# Reading the interface between a minibinder and a spider toxin

The starting design is a 90-residue minibinder whose four helices lie against a largely hydrophobic helix, and the loops near it, on DELTA-miturgitoxin-Cp3a from Cheiracanthium punctorium. All structures and binding effects here are model predictions, not experimental measurements.

Target sequence: TCVPRDGDCTENRKACCRSKIFQDRCQCRKVSQDKVACSCKQPYWLMKIEEILGDIPEKPKPVEGKCVKKHHDCSQRKNDCCPGSMENYTCKCYNTLEEGAKESEICGCVSKADHQILAQGFRYVKRLHDL

Starting design: GEFSEEEIEEVIRKFSRYSGSSKLREKFNYILSPDGFDPRRAIRVLRRIIRVLEQALEEDEELGEAERRFLRRFIRVLRYLIRRLERRAQ

The predicted pose of the binder on its target:
């Protein structure tokens, strides 16, 4: 069995658990002149990246009256759909299938139910944050 | 383009899951947002991340080959995203 994160790996420096891509590192510290204690930690470069991204403030939450209302065009404000009281509304974009040789993109603030209906008649354009 | 949206999302998702932070994917979405974040600032953030990854590839002797392949792909995706952001910053 592998050693979980923060677990003691002093007696087996290669035993840290592996995720699908990365293995935790057995990192050692001197605890006395003749003795080290080792535990499983994420790689140092991952911690640096978390610090870089941690310096970015949280996205401001939309306020009613300054956000894009349900069913309205969000093409220019794809992250700013107003929150709903009972349903979540997010900006989703679709290509029309009927426009000559040229596709056109239509974006609206839609609920899950709206999306299910619209996706039957239009080609849904996936975006990074919709996953 | 060089990477599809699905390829970009997969790389960011995999990286974010390994970090164990629920906020990393949200931070990437925010800095890449077309109407919410300064593209010049986003470029600087991505360049800092690339430098950390490049240093890891050069200096971290414990990286396995699968990890190295993923980091190289991640760097390529980040550079592609910078080029997209540069067009928006003009």
């Amino acid at each position: 069995t592998c050693v979980p994160r923060d677990g003691d790996c002093t007696e087996n420096r290669k035993a840290c658990c592996r995720s699908k891509i990365f293995q935790d590192r057995c990192q050692c510290r001197k605890v006395s002149q003749d003795k080290v204690a080792c535990s499983c930690k994420q790689p140092y470069w991952l911690m640096k990246i978390e610090e870089i991204l941690g310096d970015i403030p949280e996205k401001p939450k939309p306020v009613e009256g300054k956000c894009v209302k349900k069913h309205h065009d969000c093409s220019q404000r794809k992250n700013d759909c107003c929150p709903g009281s009972m349903e979540n509304y997010t900006c989703k974009c679709y290509n029309t299938l009927e426009e000559g040789a040229k596709e056109s993109e239509i974006c609206g603030c839609v609920s899950k139910a709206d999306h299910q209906i619209l996706a039957q008649g239009f080609r849904y354009v996936k975006r990074l944050h919709d996953l | 383009g060089e990477f599809s949206e699905e390829e970009i999302e997969e790389v960011i998702r995999k990286f974010s899951r390994y970090s164990g932070s629920s906020k990393l994917r949200e931070k990437f979405n925010y800095i890449l947002s077309p109407d919410g974040f300064d593209p010049r600032r986003a470029i600087r953030v991505l360049r800092r991340i690339i430098r950390v990854l490049e240093q890891a590839l050069e200096e971290d002797e414990e990286l396995g080959e699968a990890e190295r392949r993923f980091l190289r792909r991640f760097i390529r995706v980040l550079r592609y995203l910078i080029r997209r952001l540069e067009r928006r910053a003009q």

Binder helix 1 covers target L46, helix 2 covers target L53 and I56, and helix 3 rests on target W45, I49 and I52. Helix 4 meets target I21 and F22, while the binder's D60, E62 and E67 form salt bridges with target R25. Each round edits the best binder so far, called the incumbent, and is judged against it.

## The target helix and the neighboring arginine

What happens when S19A+L24I removes a hydroxyl from helix 1 and moves a side-chain branch in helix 2? Predicted binding is essentially unchanged, and the starting design stays. A19 still touches target L46 and adds a backbone hydrogen bond to target R5, while I24 meets target E50 and L53 just as leucine does.

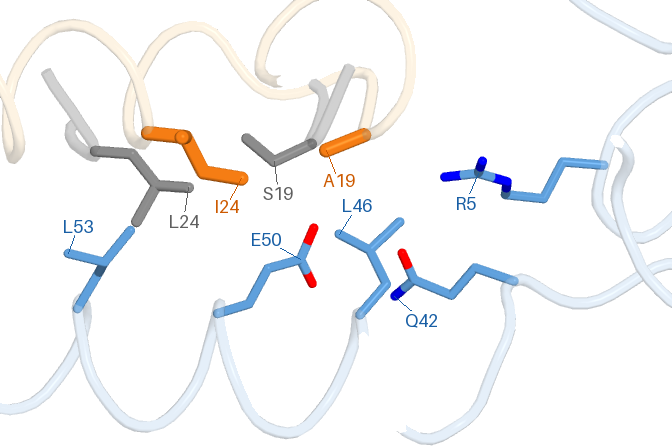
S19A+L24I beside target R5, Q42, L46, E50 and L53, with old side chains gray, new ones orange and target residues blue. These views use one predicted model apiece and draw its polar contacts as dashes; only those that persist from model to model count as bonds in the text.

Does shortening an acid in the loop before helix 4, with E62D, matter? The design ranks slightly higher and becomes the incumbent. E62 both rests against target R25 and forms a salt bridge with it, whereas D62 keeps only the packing. These contacts do not explain the gain.

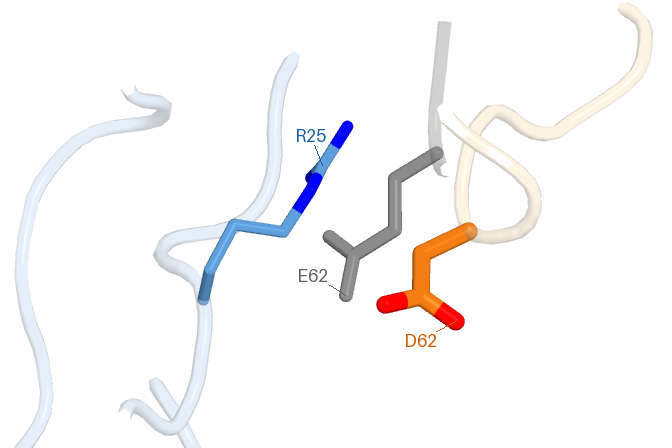
E62D beside target R25.

How does the interface take the bulkier side chains of K27Y+V52I+D60Y? Predicted binding is greatly reduced, and the edits are dropped. In the incumbent, K27 touches target L53 and I56 and hydrogen-bonds to the latter's backbone, V52 sits on the target helix, and D60 pairs with target R25. The variant cannot be placed reliably, so lost polar contacts and crowding are only possible explanations.

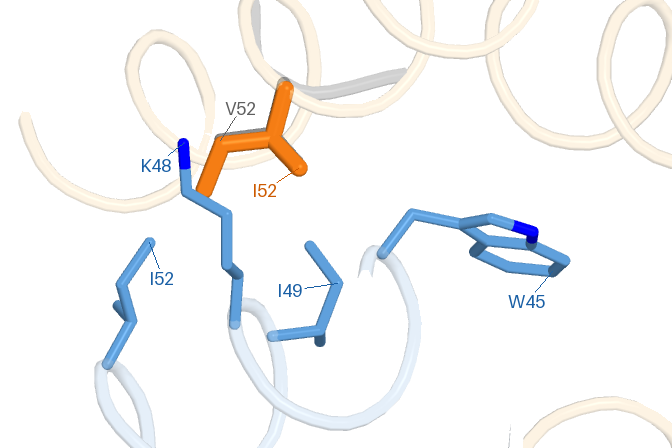
V52I with target W45, K48, I49 and I52, the old binder overlaid on the new pose.

What does S19A do alone? It ranks about level with the incumbent and is not kept. Alanine again preserves the contact with target L46 and makes a backbone hydrogen bond to target R5, suggesting that the serine hydroxyl contributes little.

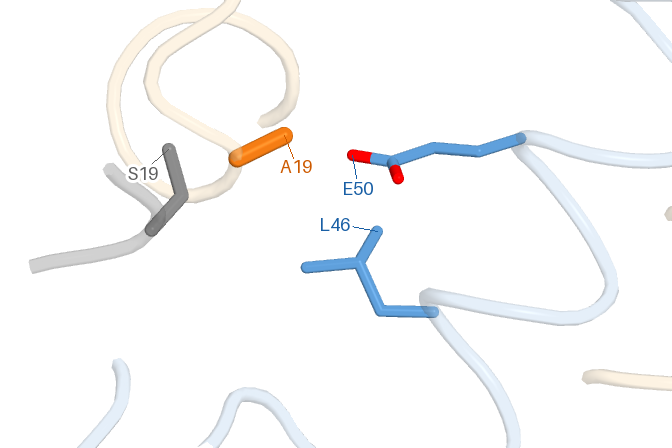
S19A beside target L46 and E50.

And V52I alone, in helix 3? Predicted binding hardly moves, so valine stays. Both side chains lie against target W45, K48 and I49. Since the extra carbon is tolerated, the earlier large loss more likely involves K27Y, D60Y or the combination of edits.

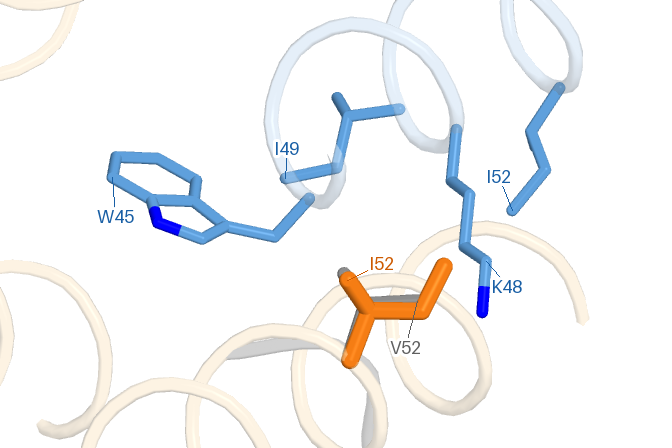
V52I among target W45, K48, I49 and I52, with the old binder superimposed on the new pose.

## Across the binding face and around its edges

Where does S21L+Y30K+Q90F leave the design? It is a poorer predicted binder and is set aside. The binder's Y30 lies against target I56 and K59, and K30 trades that packing for a salt bridge with target E58. L21 gains a contact with target E50, while position 90 remains without a steady partner. The pose shifts, and binder Y18 loses its hydrogen bonds to target Q23 and D24. An exposed ion pair may be a poor substitute for a packed ring, though no edit is isolated.

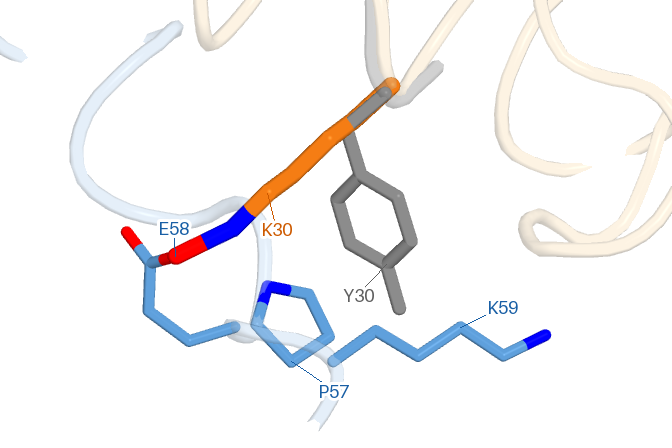
Y30K near target P57, E58 and K59, the old binder overlaid on the new pose.

What follows when Y18M+L24I+E67M replaces two hydrogen-bonding side chains with methionine? Predicted binding is about the same, and the incumbent holds. Y18 packs against target F22, P43 and L46 and bonds to target D24 and the Q23 backbone. M18 instead touches target I21, W45 and L46, with a backbone hydrogen bond to target R5. M67 gives up the salt bridge to target R25 and rests on target I21 and Q23, while I24 keeps leucine's partners. New nonpolar packing may offset the polar losses.

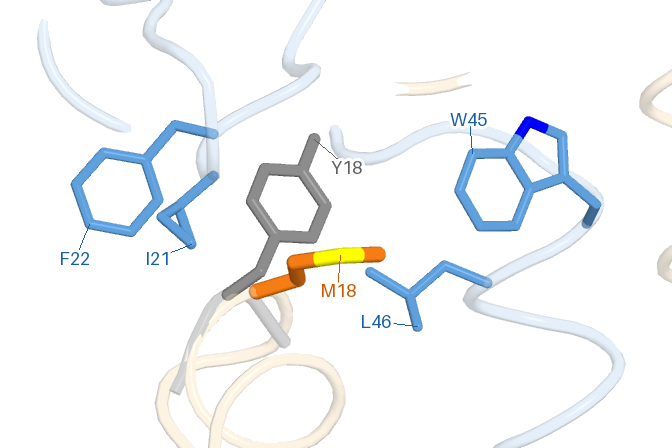
Y18M with target I21, F22, W45 and L46, the old binder laid over the new pose.

How does helix 3 respond to P39L+L53K? The pair is predicted to destabilize the complex and is discarded. Position 39 has no lasting target contact either way. Binder L53 lies against target W45 and I49, but K53 retains only the latter. A charge on this hydrophobic patch is the likelier cause, although an effect of P39L cannot be excluded.

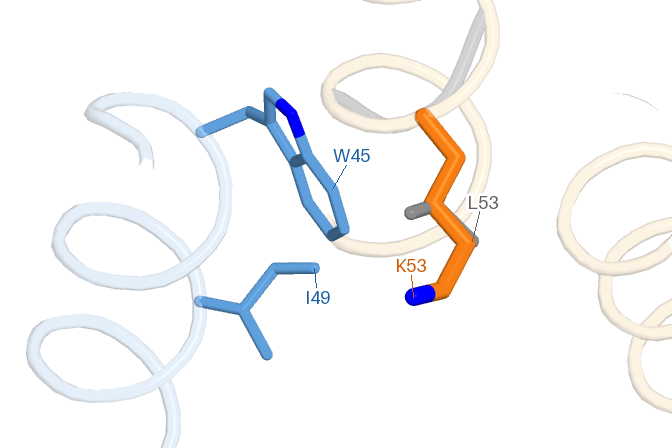
L53K beside target W45 and I49, with the old binder superimposed on the new pose.

What about K27H+D35S+V52D? This design ranks far lower and goes no further. It has no dependable pose, leaving only the old contacts to reason from: K27 bonds to the backbone of target I56, D35 grazes target N79, R127 and H129, and V52 covers target W45, K48 and I49. Burying aspartate where valine or isoleucine fits would plausibly be costly, but the other edits may contribute.

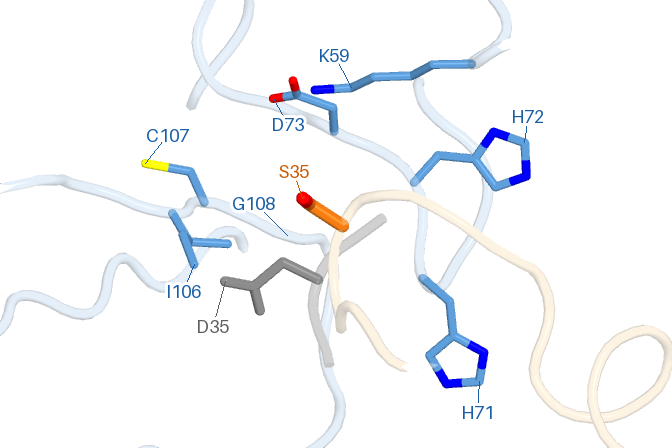
D35S with target K59, H71, H72, D73, I106, C107 and G108, the old binder overlaid on the new pose.

Can R88F, near the end of helix 4, make a difference? Predicted binding is reduced, so arginine stays. R88 only brushes target L128, whereas F88 settles against target I117 and Q120 in a shifted pose. Binder F15 loses target W45, and binder Y18 loses its bonds to target Q23 and D24. The new outlying contact may come at the expense of the central ones.

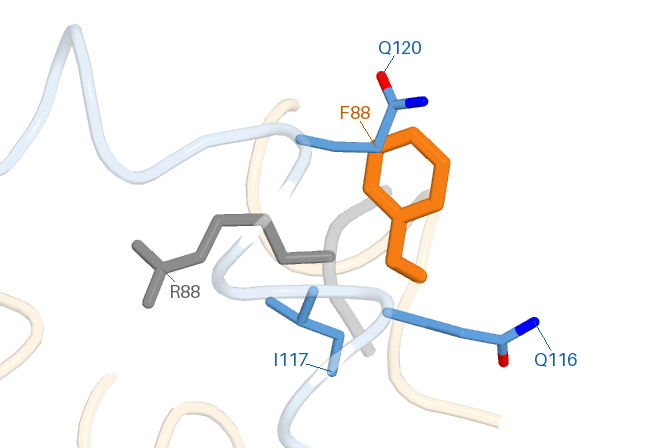
R88F near target Q116, I117 and Q120, the old binder laid over the new pose.

## Around the target's tryptophan

What comes of trimming two helix 1 side chains with F15L+S19A? Predicted binding is improved, and this design becomes the incumbent. F15 touches target W45, L46 and I49; L15 keeps the first two, and A19 now only skims target L46 and nearby residues. Meanwhile, binder E67 gains packing against target W45 and a backbone-to-backbone hydrogen bond with target I21. Because S19A alone is neutral, F15L appears responsible, by itself or together with the alanine. The smaller hydrophobic residue may let helix 4 settle more snugly.

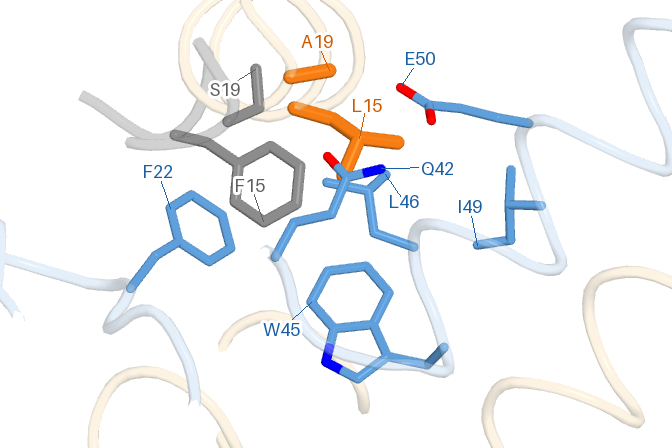
F15L+S19A among target F22, Q42, W45, L46, I49 and E50.

Suppose K27M+E67R removes one charge and reverses another: what then? The result is a poorer predicted binder, and neither edit is retained. M27 touches target L53 and I56 but loses lysine's hydrogen bond to the I56 backbone. R67 finds hydrogen bonds to target S19, I21 and Q23, yet forfeits the salt bridge to target R25 and the bond to target W45, and approaches the positive target R18. Since methionine at 67 is tolerated in an earlier combination, repulsion or the change at 27 may matter more than the missing acid.

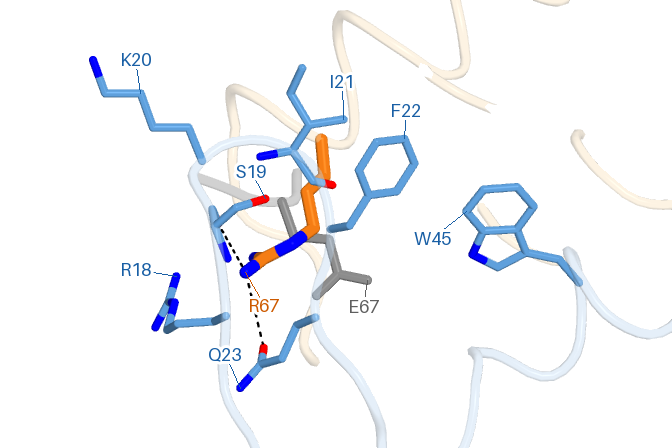
E67R with target R18, S19, K20, I21, F22, Q23 and W45.

## Helix 2 and its surroundings

Does the more flexible side chain of I31M change the fit? Predicted binding is effectively unchanged, and isoleucine remains. Either residue contacts target I56, although binder V45 loses its own contact there in the variant. The site appears to accept both hydrophobic shapes.

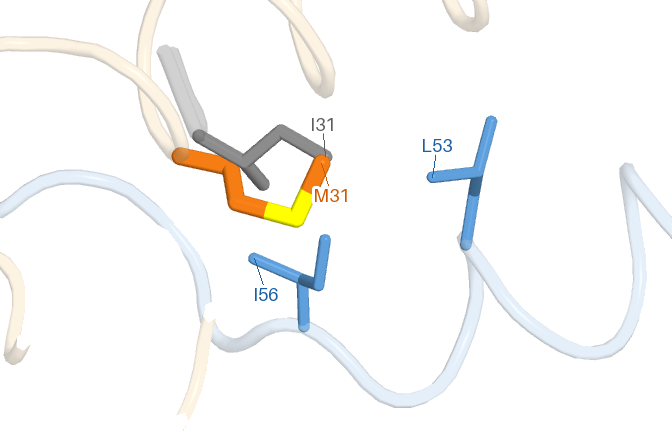
I31M beside target L53 and I56.

How does N29D+F37Y+Y80F compare? It ranks alongside the incumbent without replacing it. D29 picks up a contact with target H129, Y37 keeps an aromatic ring on target I56, and position 80 has no steady partner before or after. The preserved ring contact may be why so little changes.

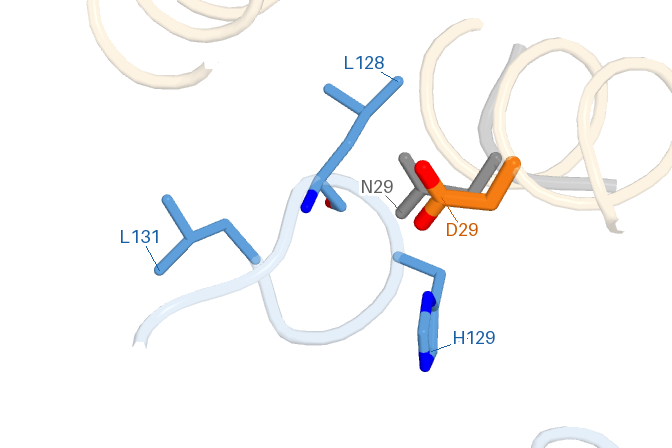
N29D near target L128, H129 and L131.

## Helix 4 and the connecting loops

What does a larger side chain early in helix 4, A66V, bring? There is no clear change in predicted binding, so alanine stays. A66 lightly touches target K20 and I21, and V66 packs more fully against the latter. However, binder E67 loses its backbone bond to target I21 and its packing against target W45, so gain and loss may cancel.

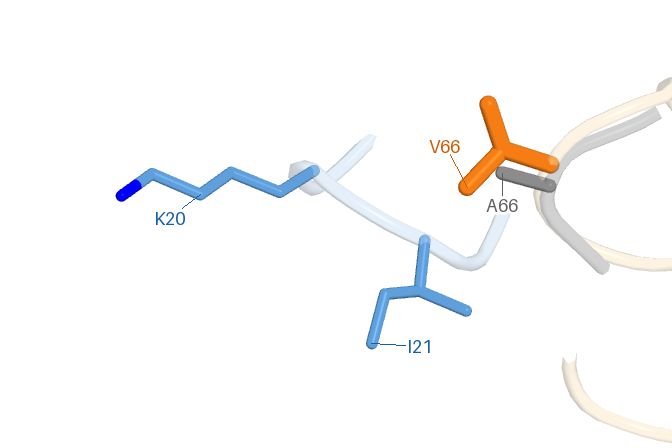
A66V beside target K20 and I21.

What is the effect of Q55R+L63A+E65P, around the turn from helix 3 into helix 4? These edits are predicted to stabilize the complex slightly, and all enter the incumbent. R55 loses glutamine's faint contact with target K48. L63 grazes target R25 and W45, and A63 only the former, while position 65 has no steady contact. No new contact explains the gain. Proline might steady the start of the helix, but no single edit can be credited.

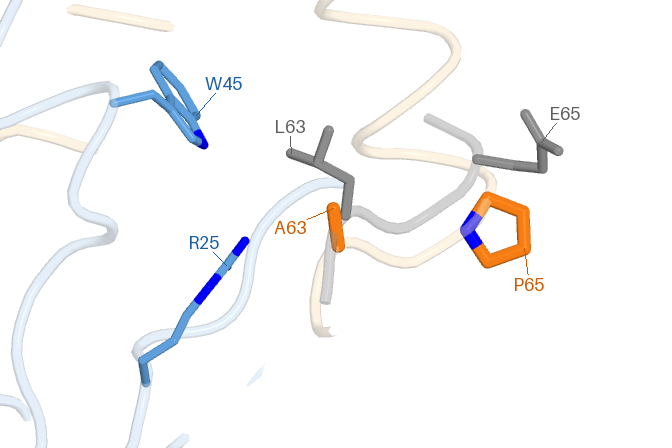
L63A+E65P with target R25 and W45.

Do the loop edits G1Q+D35G+A63M alter the picture? Predicted binding stays about level, and they are not adopted. Position 1 remains without a steady partner, G35 loses fleeting contacts with target K78 and N79, and M63 merely brushes target R25 and W45. All three seem marginal to the interface.

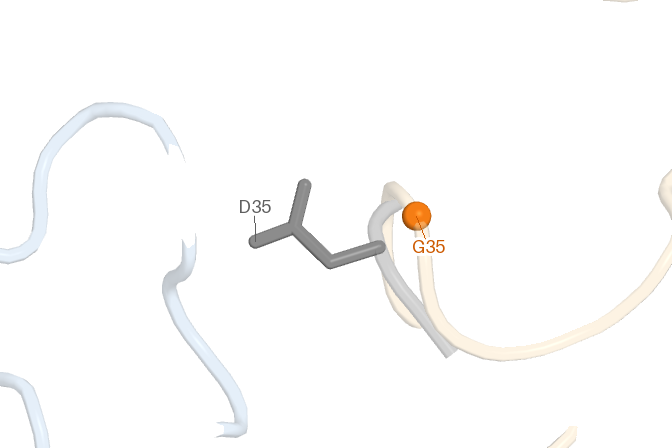
D35G with the old binder overlaid on the new pose and no target residue close enough to draw.

What about exchanging one positive residue for another with R84K? The design ranks about the same, leaving the incumbent in place. Unlike arginine, K84 holds a contact with target L128, while binder A19 loses its backbone bond to target R5. The added peripheral packing brings no evident net benefit.

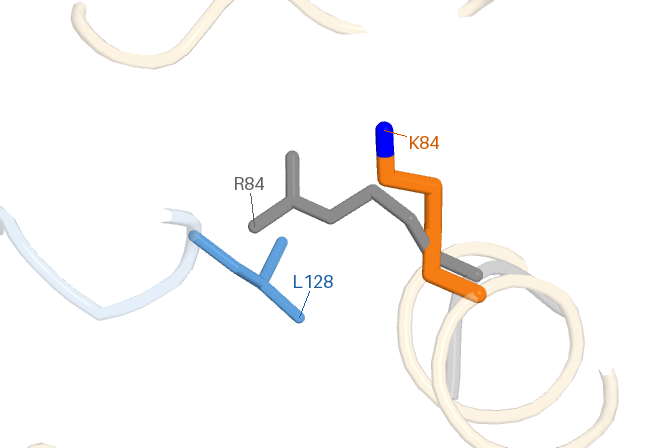
R84K beside target L128.

## The whole interface

The best design carries F15L+S19A+Q55R+E62D+L63A+E65P. It ranks far higher than the start, and its interface is predicted with confidence.

Final design: GEFSEEEIEEVIRKLSRYAGSSKLREKFNYILSPDGFDPRRAIRVLRRIIRVLERALEEDEDAGPAERRFLRRFIRVLRYLIRRLERRAQ

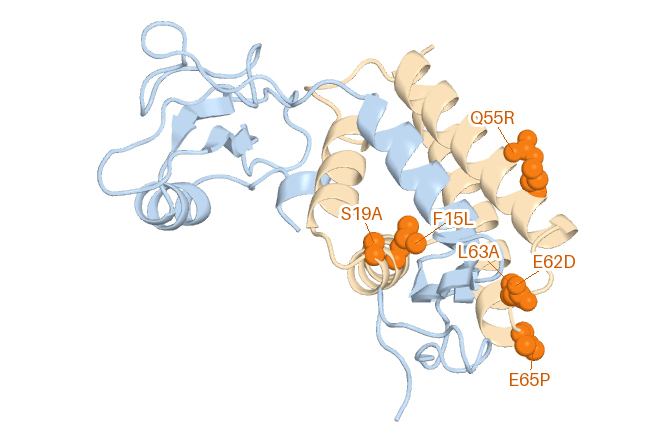
The final complex, with the target pale blue, the binder pale orange and side chains that differ from the start as orange spheres.

What, then, does this target want? The predictions favor hydrophobic cover for target W45, L46, I49, L53 and I56, supplied by binder positions 15, 24, 28, 30, 31, 37, 49, 52, 53, 56 and 71. Leucine is preferred to phenylalanine at binder position 15, at least alongside A19, and similar side chains are tolerated at 24, 31, 37 and 52.

Around that patch, the favored design bonds K27 to the backbone of target I56, sets Y18 and F70 against target F22, and places acids at 60, 62 and 67 near target R25, with aspartate slightly preferred at 62. Methionines at 18 and 67 are tolerated together, so those polar contacts appear replaceable. Extra contacts with the target's C-terminal region bring no consistent reward.

The predictions argue against phenylalanine at binder position 88. With less certainty, because those edits come in combinations, they also argue against replacing K27, putting lysine at 30, tyrosine at 60 or arginine at 67, and introducing a charge at the hydrophobic positions 52 and 53.